Scientist: The target is a DUF2493 domain-containing protein from Pseudomonadota: MKIIVCGSRDYAQQGYLESWLDRFHSVTPVSLLIYGGATGADRLAATWATKNDIPTALYPAQWKSYGLAAGPIRNAQMLLERPDRVIAFPGGKGTANMIKQAKRAGFQVIKV

The starting design is a minibinder: MKLSKKEIIERKSEIAKKMLKEGKIPKENEFLQKIAEESPKIFVGLMETLKPSEYSKERKKWLKENQPEMYELVKIFEEVEKLEKKNQ

Here is the predicted structure of the unmutated complex.
Amino acid sequence: MKIIVCGSRDYAQQGYLESWLDRFHSVTPVSLLIYGGATGADRLAATWATKNDIPTALYPAQWKSYGLAAGPIRNAQMLLERPDRVIAFPGGKGTANMIKQAKRAGFQVIKV
Amino acid sequence: MKLSKKEIIERKSEIAKKMLKEGKIPKENEFLQKIAEESPKIFVGLMETLKPSEYSKERKKWLKENQPEMYELVKIFEEVEKLEKKNQ
């Protein structure tokens, strides 16, 4: 399955995040991690994917082109990869936006 | 008669598809071309997040001069909202 992982830029609970992702991966193998390249949850998920030899697709925010809208636009770009699940770790306004866009477009969201 | 949020999203999605077919989305804007073609619901979701109707004239003027890619998105999203209201 293809997954998006999101959460706060300050998310630091590596063991908790890895245990959740290991569980998802064991039930339905992850074939692609789609992520935004931020610190925190994004970086921990990318490290997890590397440990498990899972390909990644990086979608950085394009601040120069879009300014304060860069995050929401990047989240829309990530959804165009058509993930099977969006896995949301605790986060702030950016994570709330990812969840909201995903739900509006009919994607499955799992809040952990 | 009031439309549900789901019905409004579907109407705006159809407008986005129509604008793509009519060449109203600039071909050089690969991002908007792709989302309008592949997932009009993602297009509308982004539009609802950005809320272009809340942008001041001064903010739009600044965008036109400094962030032309963002300005183009705002103009296209405003046109979708205009057309959706006209069809009510």

How does it sit?

Colleague: All structures and binding outcomes here are computed, not measured. Binder helix 3 lays I42, L46 and L50 along a largely nonpolar target surface, from L80 and F107 to P72 and A69, while its T49 hydrogen-bonds to target N97. Helix 2 brings F31 to target I73 and Q77, and K34 and I35 to L80. Helix 5 sets E69, M70 and L73 against target Y66.

Scientist: Is the E48W+L50Y variant a stronger or weaker binder than the start?

Colleague: Far weaker, by prediction, with no reliable pose. Binder L50 rests on target A69 and P72, where tyrosine may be too bulky, while E48 only grazes R104. Either mutation could be responsible, and the start remains the working design.

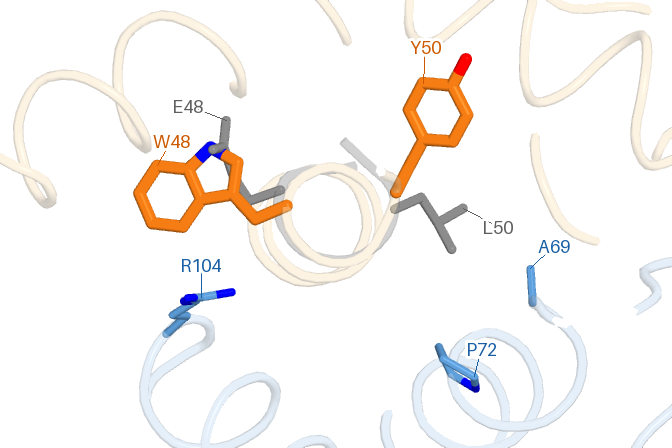
L50Y and E48W near target A69, P72 and R104, with old side chains gray, new ones orange and target residues blue. The close-ups each come from a single predicted structure, whose polar contacts are dashed; some don't hold up in repeat predictions, and the text doesn't count them.

Scientist: Suppose someone swaps in I42Y+Q67N+L73I. Is that an upgrade?

Colleague: No, a large predicted downgrade, and the placement becomes uncertain. Binder I42 nestles among target A76, L79, L80 and F107, which a big ring with a hydroxyl may not suit. But binder L73's packing on target Y66 is also at stake, along with Q67's faint loop contacts.

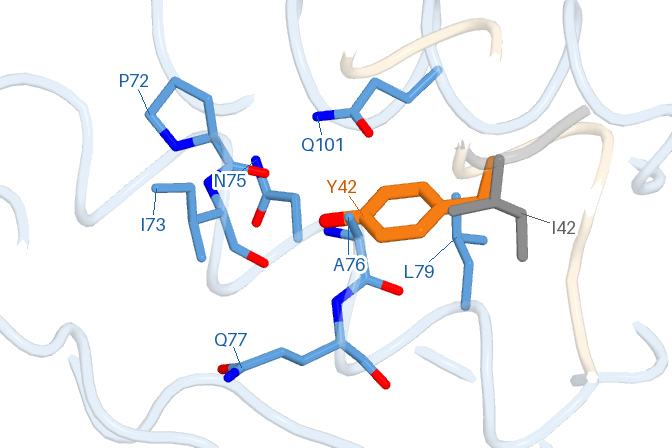
I42Y laid onto the earlier pose, near target A76, Q77 and L79.

Scientist: True or false: F31Y+S39T+I42L strengthens binding.

Colleague: False; predicted binding gets much weaker, with no dependable pose. The mutations look mild: a hydroxyl added to the ring on target I73 and Q77, a methyl at the fringe near L80 and R82, and shifted branching at binder 42. Exact shape may matter here.

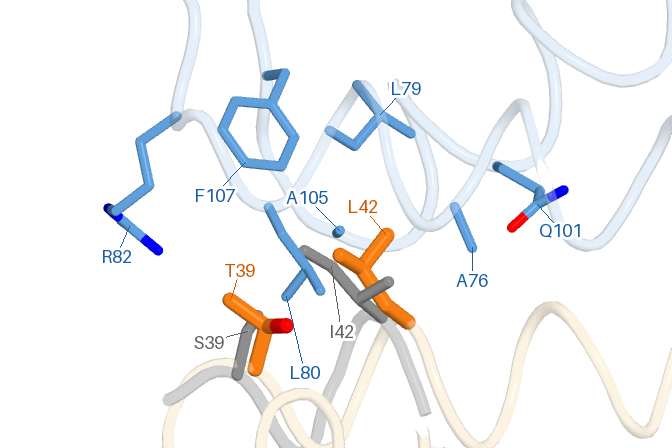
I42L and S39T with target A76, L79, L80, R82 and F107.

Scientist: Does G45A+E48D+Q67M impair binding?

Colleague: No, it improves predicted binding, and this becomes the working design. In helix 3, position 45 trades a backbone hydrogen bond to target R104 for packing on Q101. Binder D48 forms a salt bridge with R104, which the longer glutamate hardly reached. In the binder loop, M67 settles against target G67. Any of these could contribute.

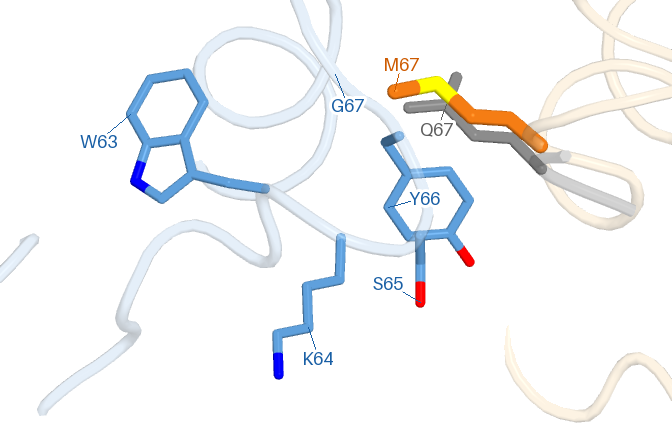
Q67M beside target residues W63 through G67.

Scientist: Would T49V+M70L+I76V likely compromise the binder's hold?

Colleague: Unlikely; the modelled hold tightens, so these are carried forward too. Binder V49 gives up the hydrogen bond to target N97 but packs on it and P72, still touching K100 and Q101. A methyl may suit the proline ring better than a hydroxyl does. Binder L70 keeps methionine's partners, target Y66 and A69, and V76 makes no lasting contact.

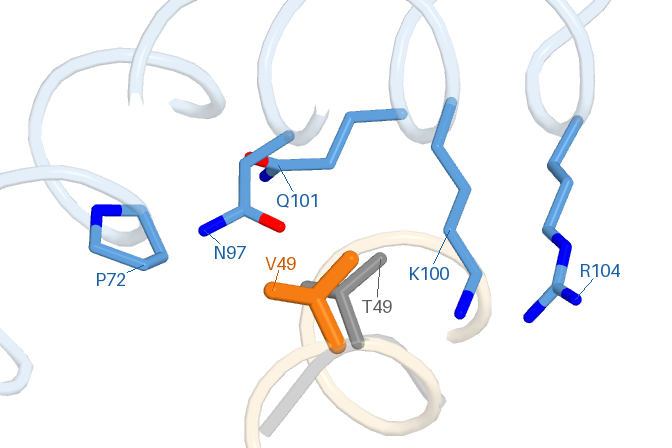
T49V among target P72, N97, K100 and Q101.

Scientist: I'm thinking about K41E+K51A. Worth it?

Colleague: Probably not; binding is predicted to fall. Binder 41 nearly loses target A105. Removing binder K51 ends a like-charge pairing with target K100, which sounds helpful, but the pose shifts, gaining contacts at target Y66 and L68 and shedding some at Q77 and L80.

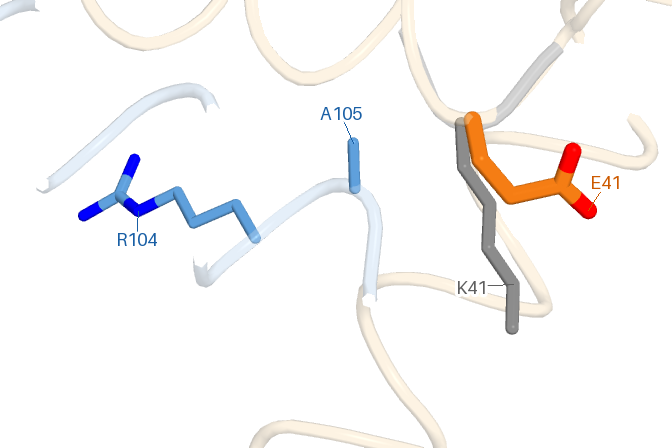
K41E near target R104 and A105.

Scientist: Is K41Q+D48R+V49A stronger or weaker than the working design?

Colleague: Much weaker, the predictions say. Binder Q41 still touches target A105, but R48 replaces the salt bridge to R104 with two neighboring positive charges. Binder A49 keeps only target Q101, losing P72, N97 and K100. Repulsion and lost packing probably both cost something.

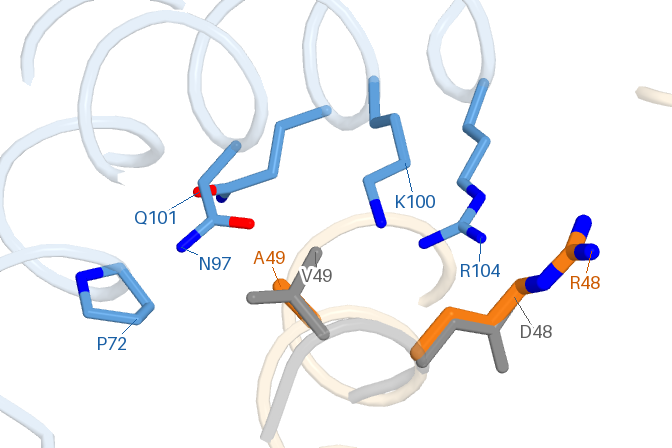
V49A and D48R with target P72, N97, K100, Q101 and R104.

Scientist: Would swapping in M67L+E69K+L70Y be an upgrade?

Colleague: No, more of a wash in the predictions, so the working design stands. Binder L67 only skims the target, and K69 loses the hydrogen bond to target S65 while still touching Y66. Binder Y70 keeps leucine's partners. This edge seems tolerant, unless gains and losses cancel.

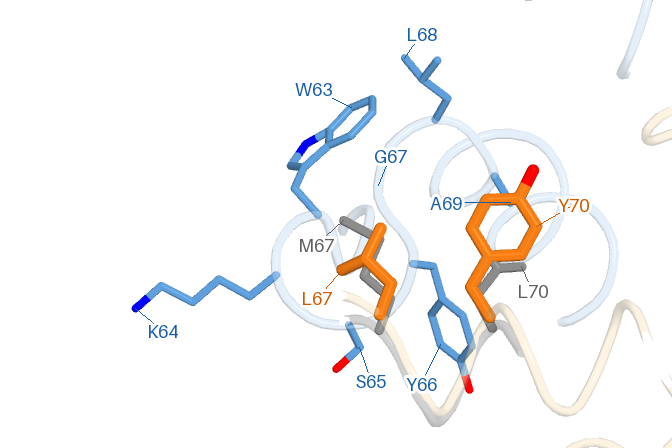
L70Y and M67L along target residues W63 through A69.

Scientist: True or false: K34Y+V49Q+L50Y improves binding.

Colleague: False; computed binding drops sharply and no convincing pose emerges. Binder K34, on target L80, becomes a ring, while V49 and L50, both on P72, become larger and more polar. Crowding around that proline is one possible cause.

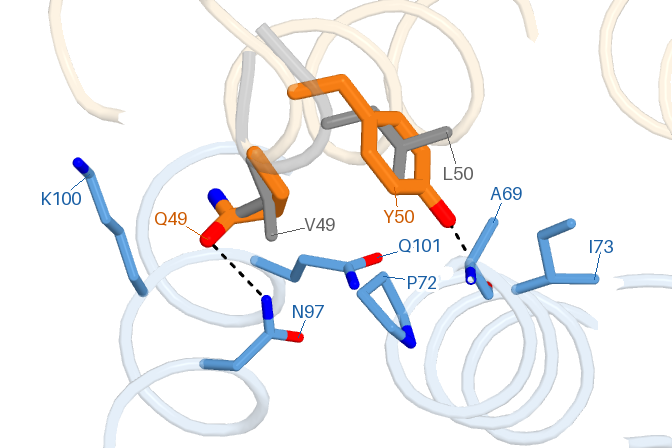
V49Q and L50Y near target A69, P72, N97 and Q101.

Scientist: Does E38L+L46Q+L70M impair binding?

Colleague: Yes, severely in the prediction, leaving the pose unresolved. Binder L46 covers target P72, I73 and A76, where an amide would find few hydrogen-bond partners. That makes it the likeliest cause, since binder E38 just brushes target L80 and the start docks with M70.

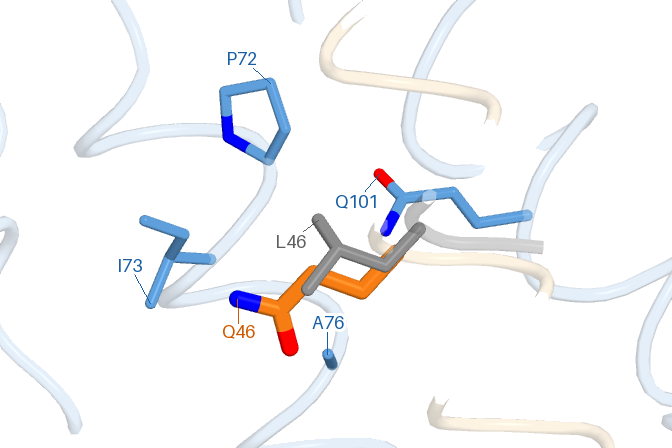
L46Q laid onto the earlier pose, beside target P72, I73 and A76.

Scientist: Is K51D+E69L likely to compromise the hold?

Colleague: Yes, a large loss is predicted. An aspartate might be expected to attract target K100, yet binder D51 finds no steady partner. Binder L69 loses both the hydrogen bond to target S65 and the packing on Y66. Elsewhere, contacts with target Q77 and L80 again give way to new ones on Y66.

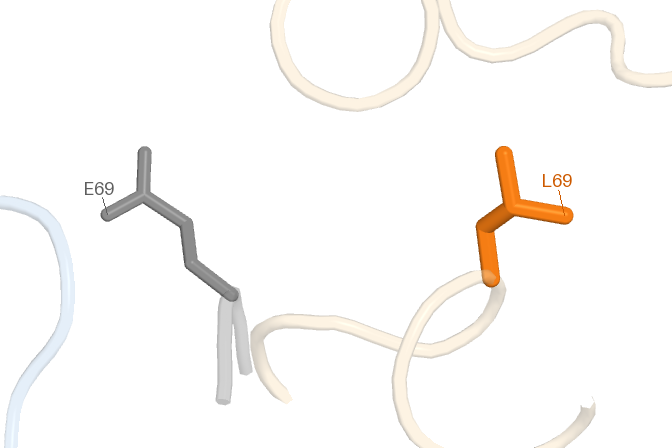
E69L, with the old binder laid onto the new pose and no target residue near enough to draw.

Scientist: What about I35W+L50M+L73Q? Worth it?

Colleague: Probably not; predicted binding falls steeply, without a trustworthy pose. Three nonpolar contacts change together: binder 35 grows bulky at target L80, 50 turns more flexible at A69 and P72, and 73 becomes polar at Y66. Their effects can't be separated.

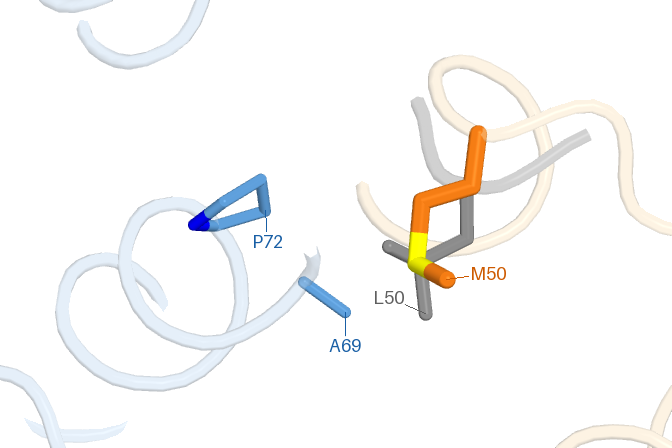
L50M laid onto the earlier pose, next to target A69 and P72.

Scientist: Does A36V+F77M make a stronger or weaker binder?

Colleague: Stronger, as modelled, and it becomes the working design. Neither position touches the target steadily, before or after. Binder A45 gains target R104 and M67 gains S65, while binder K34, K41 and E69 lose packing. The contacts don't explain the gain; altered packing within the binder might.

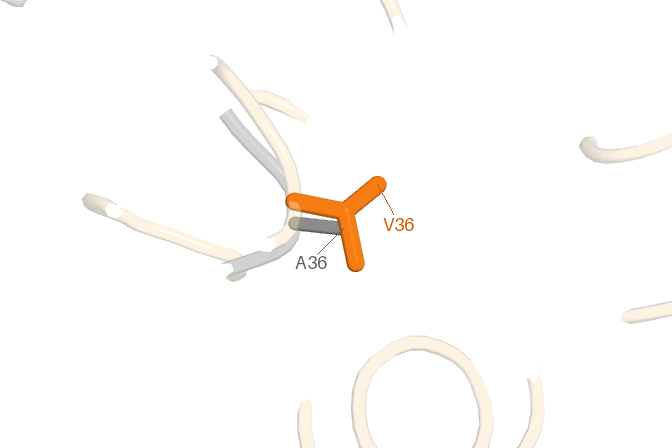
A36V, with no target residue close enough to show.

Scientist: Suppose V49L+M67A goes in. An upgrade?

Colleague: No, a predicted downgrade. Binder L49 keeps target P72, N97 and Q101 but loses K100, so extra size adds no partners. Binder A67 appears too short to cover target S65, Y66 and G67 as methionine does.

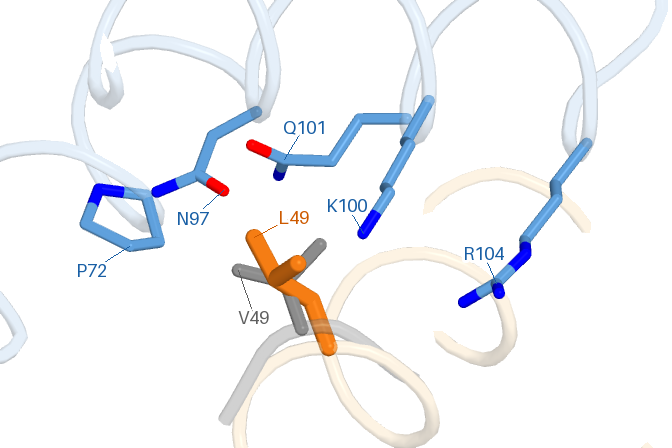
V49L with target P72, N97, K100 and Q101.

Scientist: True or false: I42Q+L50A+L70M strengthens binding.

Colleague: False; it is predicted to be far weaker, with no credible docking. Binder Q42 would bring an amide to target L79, L80 and F107, and A50 would leave A69 and P72 less covered. Both seem likelier causes than restoring binder M70.

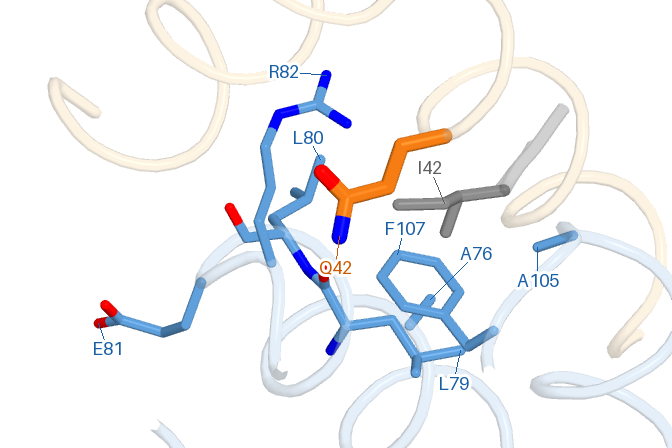
I42Q laid onto the earlier pose, among target A76, L79, L80 and F107.

Scientist: Does E38D+K51I impair binding?

Colleague: Yes, predicted binding is badly impaired. Binder 38 loses its faint touch on target L80, and I51 has no stable contact. Despite new contacts at target A105 and Y66, binder L70 leaves Y66 and A69, and M67 leaves target G67. Perhaps binder K51 helps set its loop's shape, though it is never mutated alone.

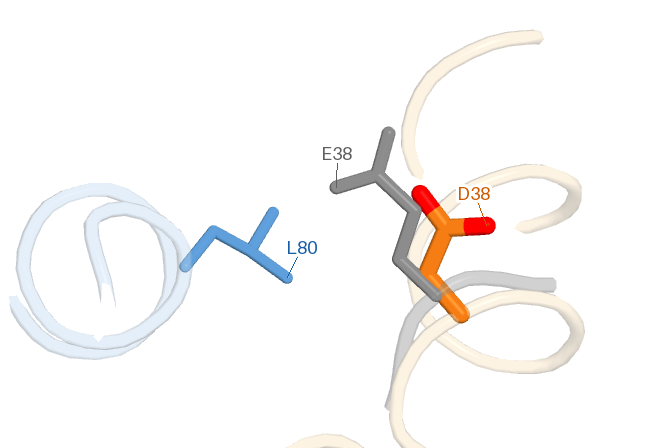
E38D near target L80.

Scientist: Which design comes out best overall?

Colleague: The one carrying A36V+G45A+E48D+T49V+Q67M+M70L+I76V+F77M, predicted to bind far better than the start, with a confidently modelled interface: MKLSKKEIIERKSEIAKKMLKEGKIPKENEFLQKIVEESPKIFVALMDVLKPSEYSKERKKWLKENMPELYELVKVMEEVEKLEKKNQ

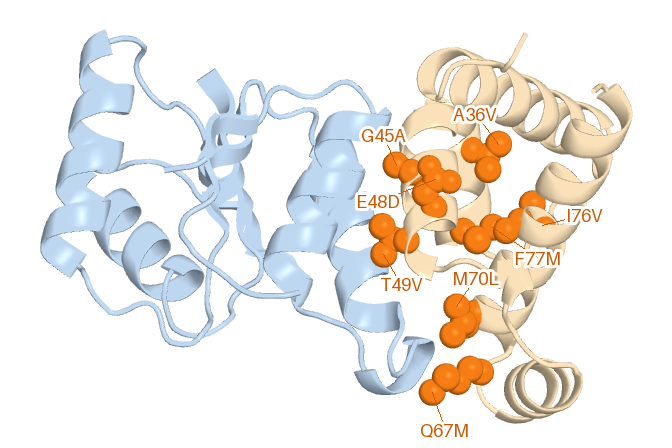
The final complex, with the target pale blue, the binder pale orange and side chains that differ from the start as orange spheres.

Scientist: So what does this target want from a binder?

Colleague: The predictions favor an aliphatic ridge on binder helix 3: I42 against target A76, L79, L80 and F107, L46 against P72, I73 and A76, and L50 against A69 and P72. Every variant that alters one of these loses its pose, though always alongside other mutations.

Beside the ridge, they favor a small alanine at binder 45, a short acid at 48 for target R104, and valine at 49. Binder F31 and I35 cover target I73 and L80 on one flank. On the other, M67 and L70 meet target Y66, with binder L73 alongside, and 70 seems open to a ring.

They argue against bulky or polar replacements on the ridge, a positive charge at binder 48, and removing binder K51 merely because it sits near target K100.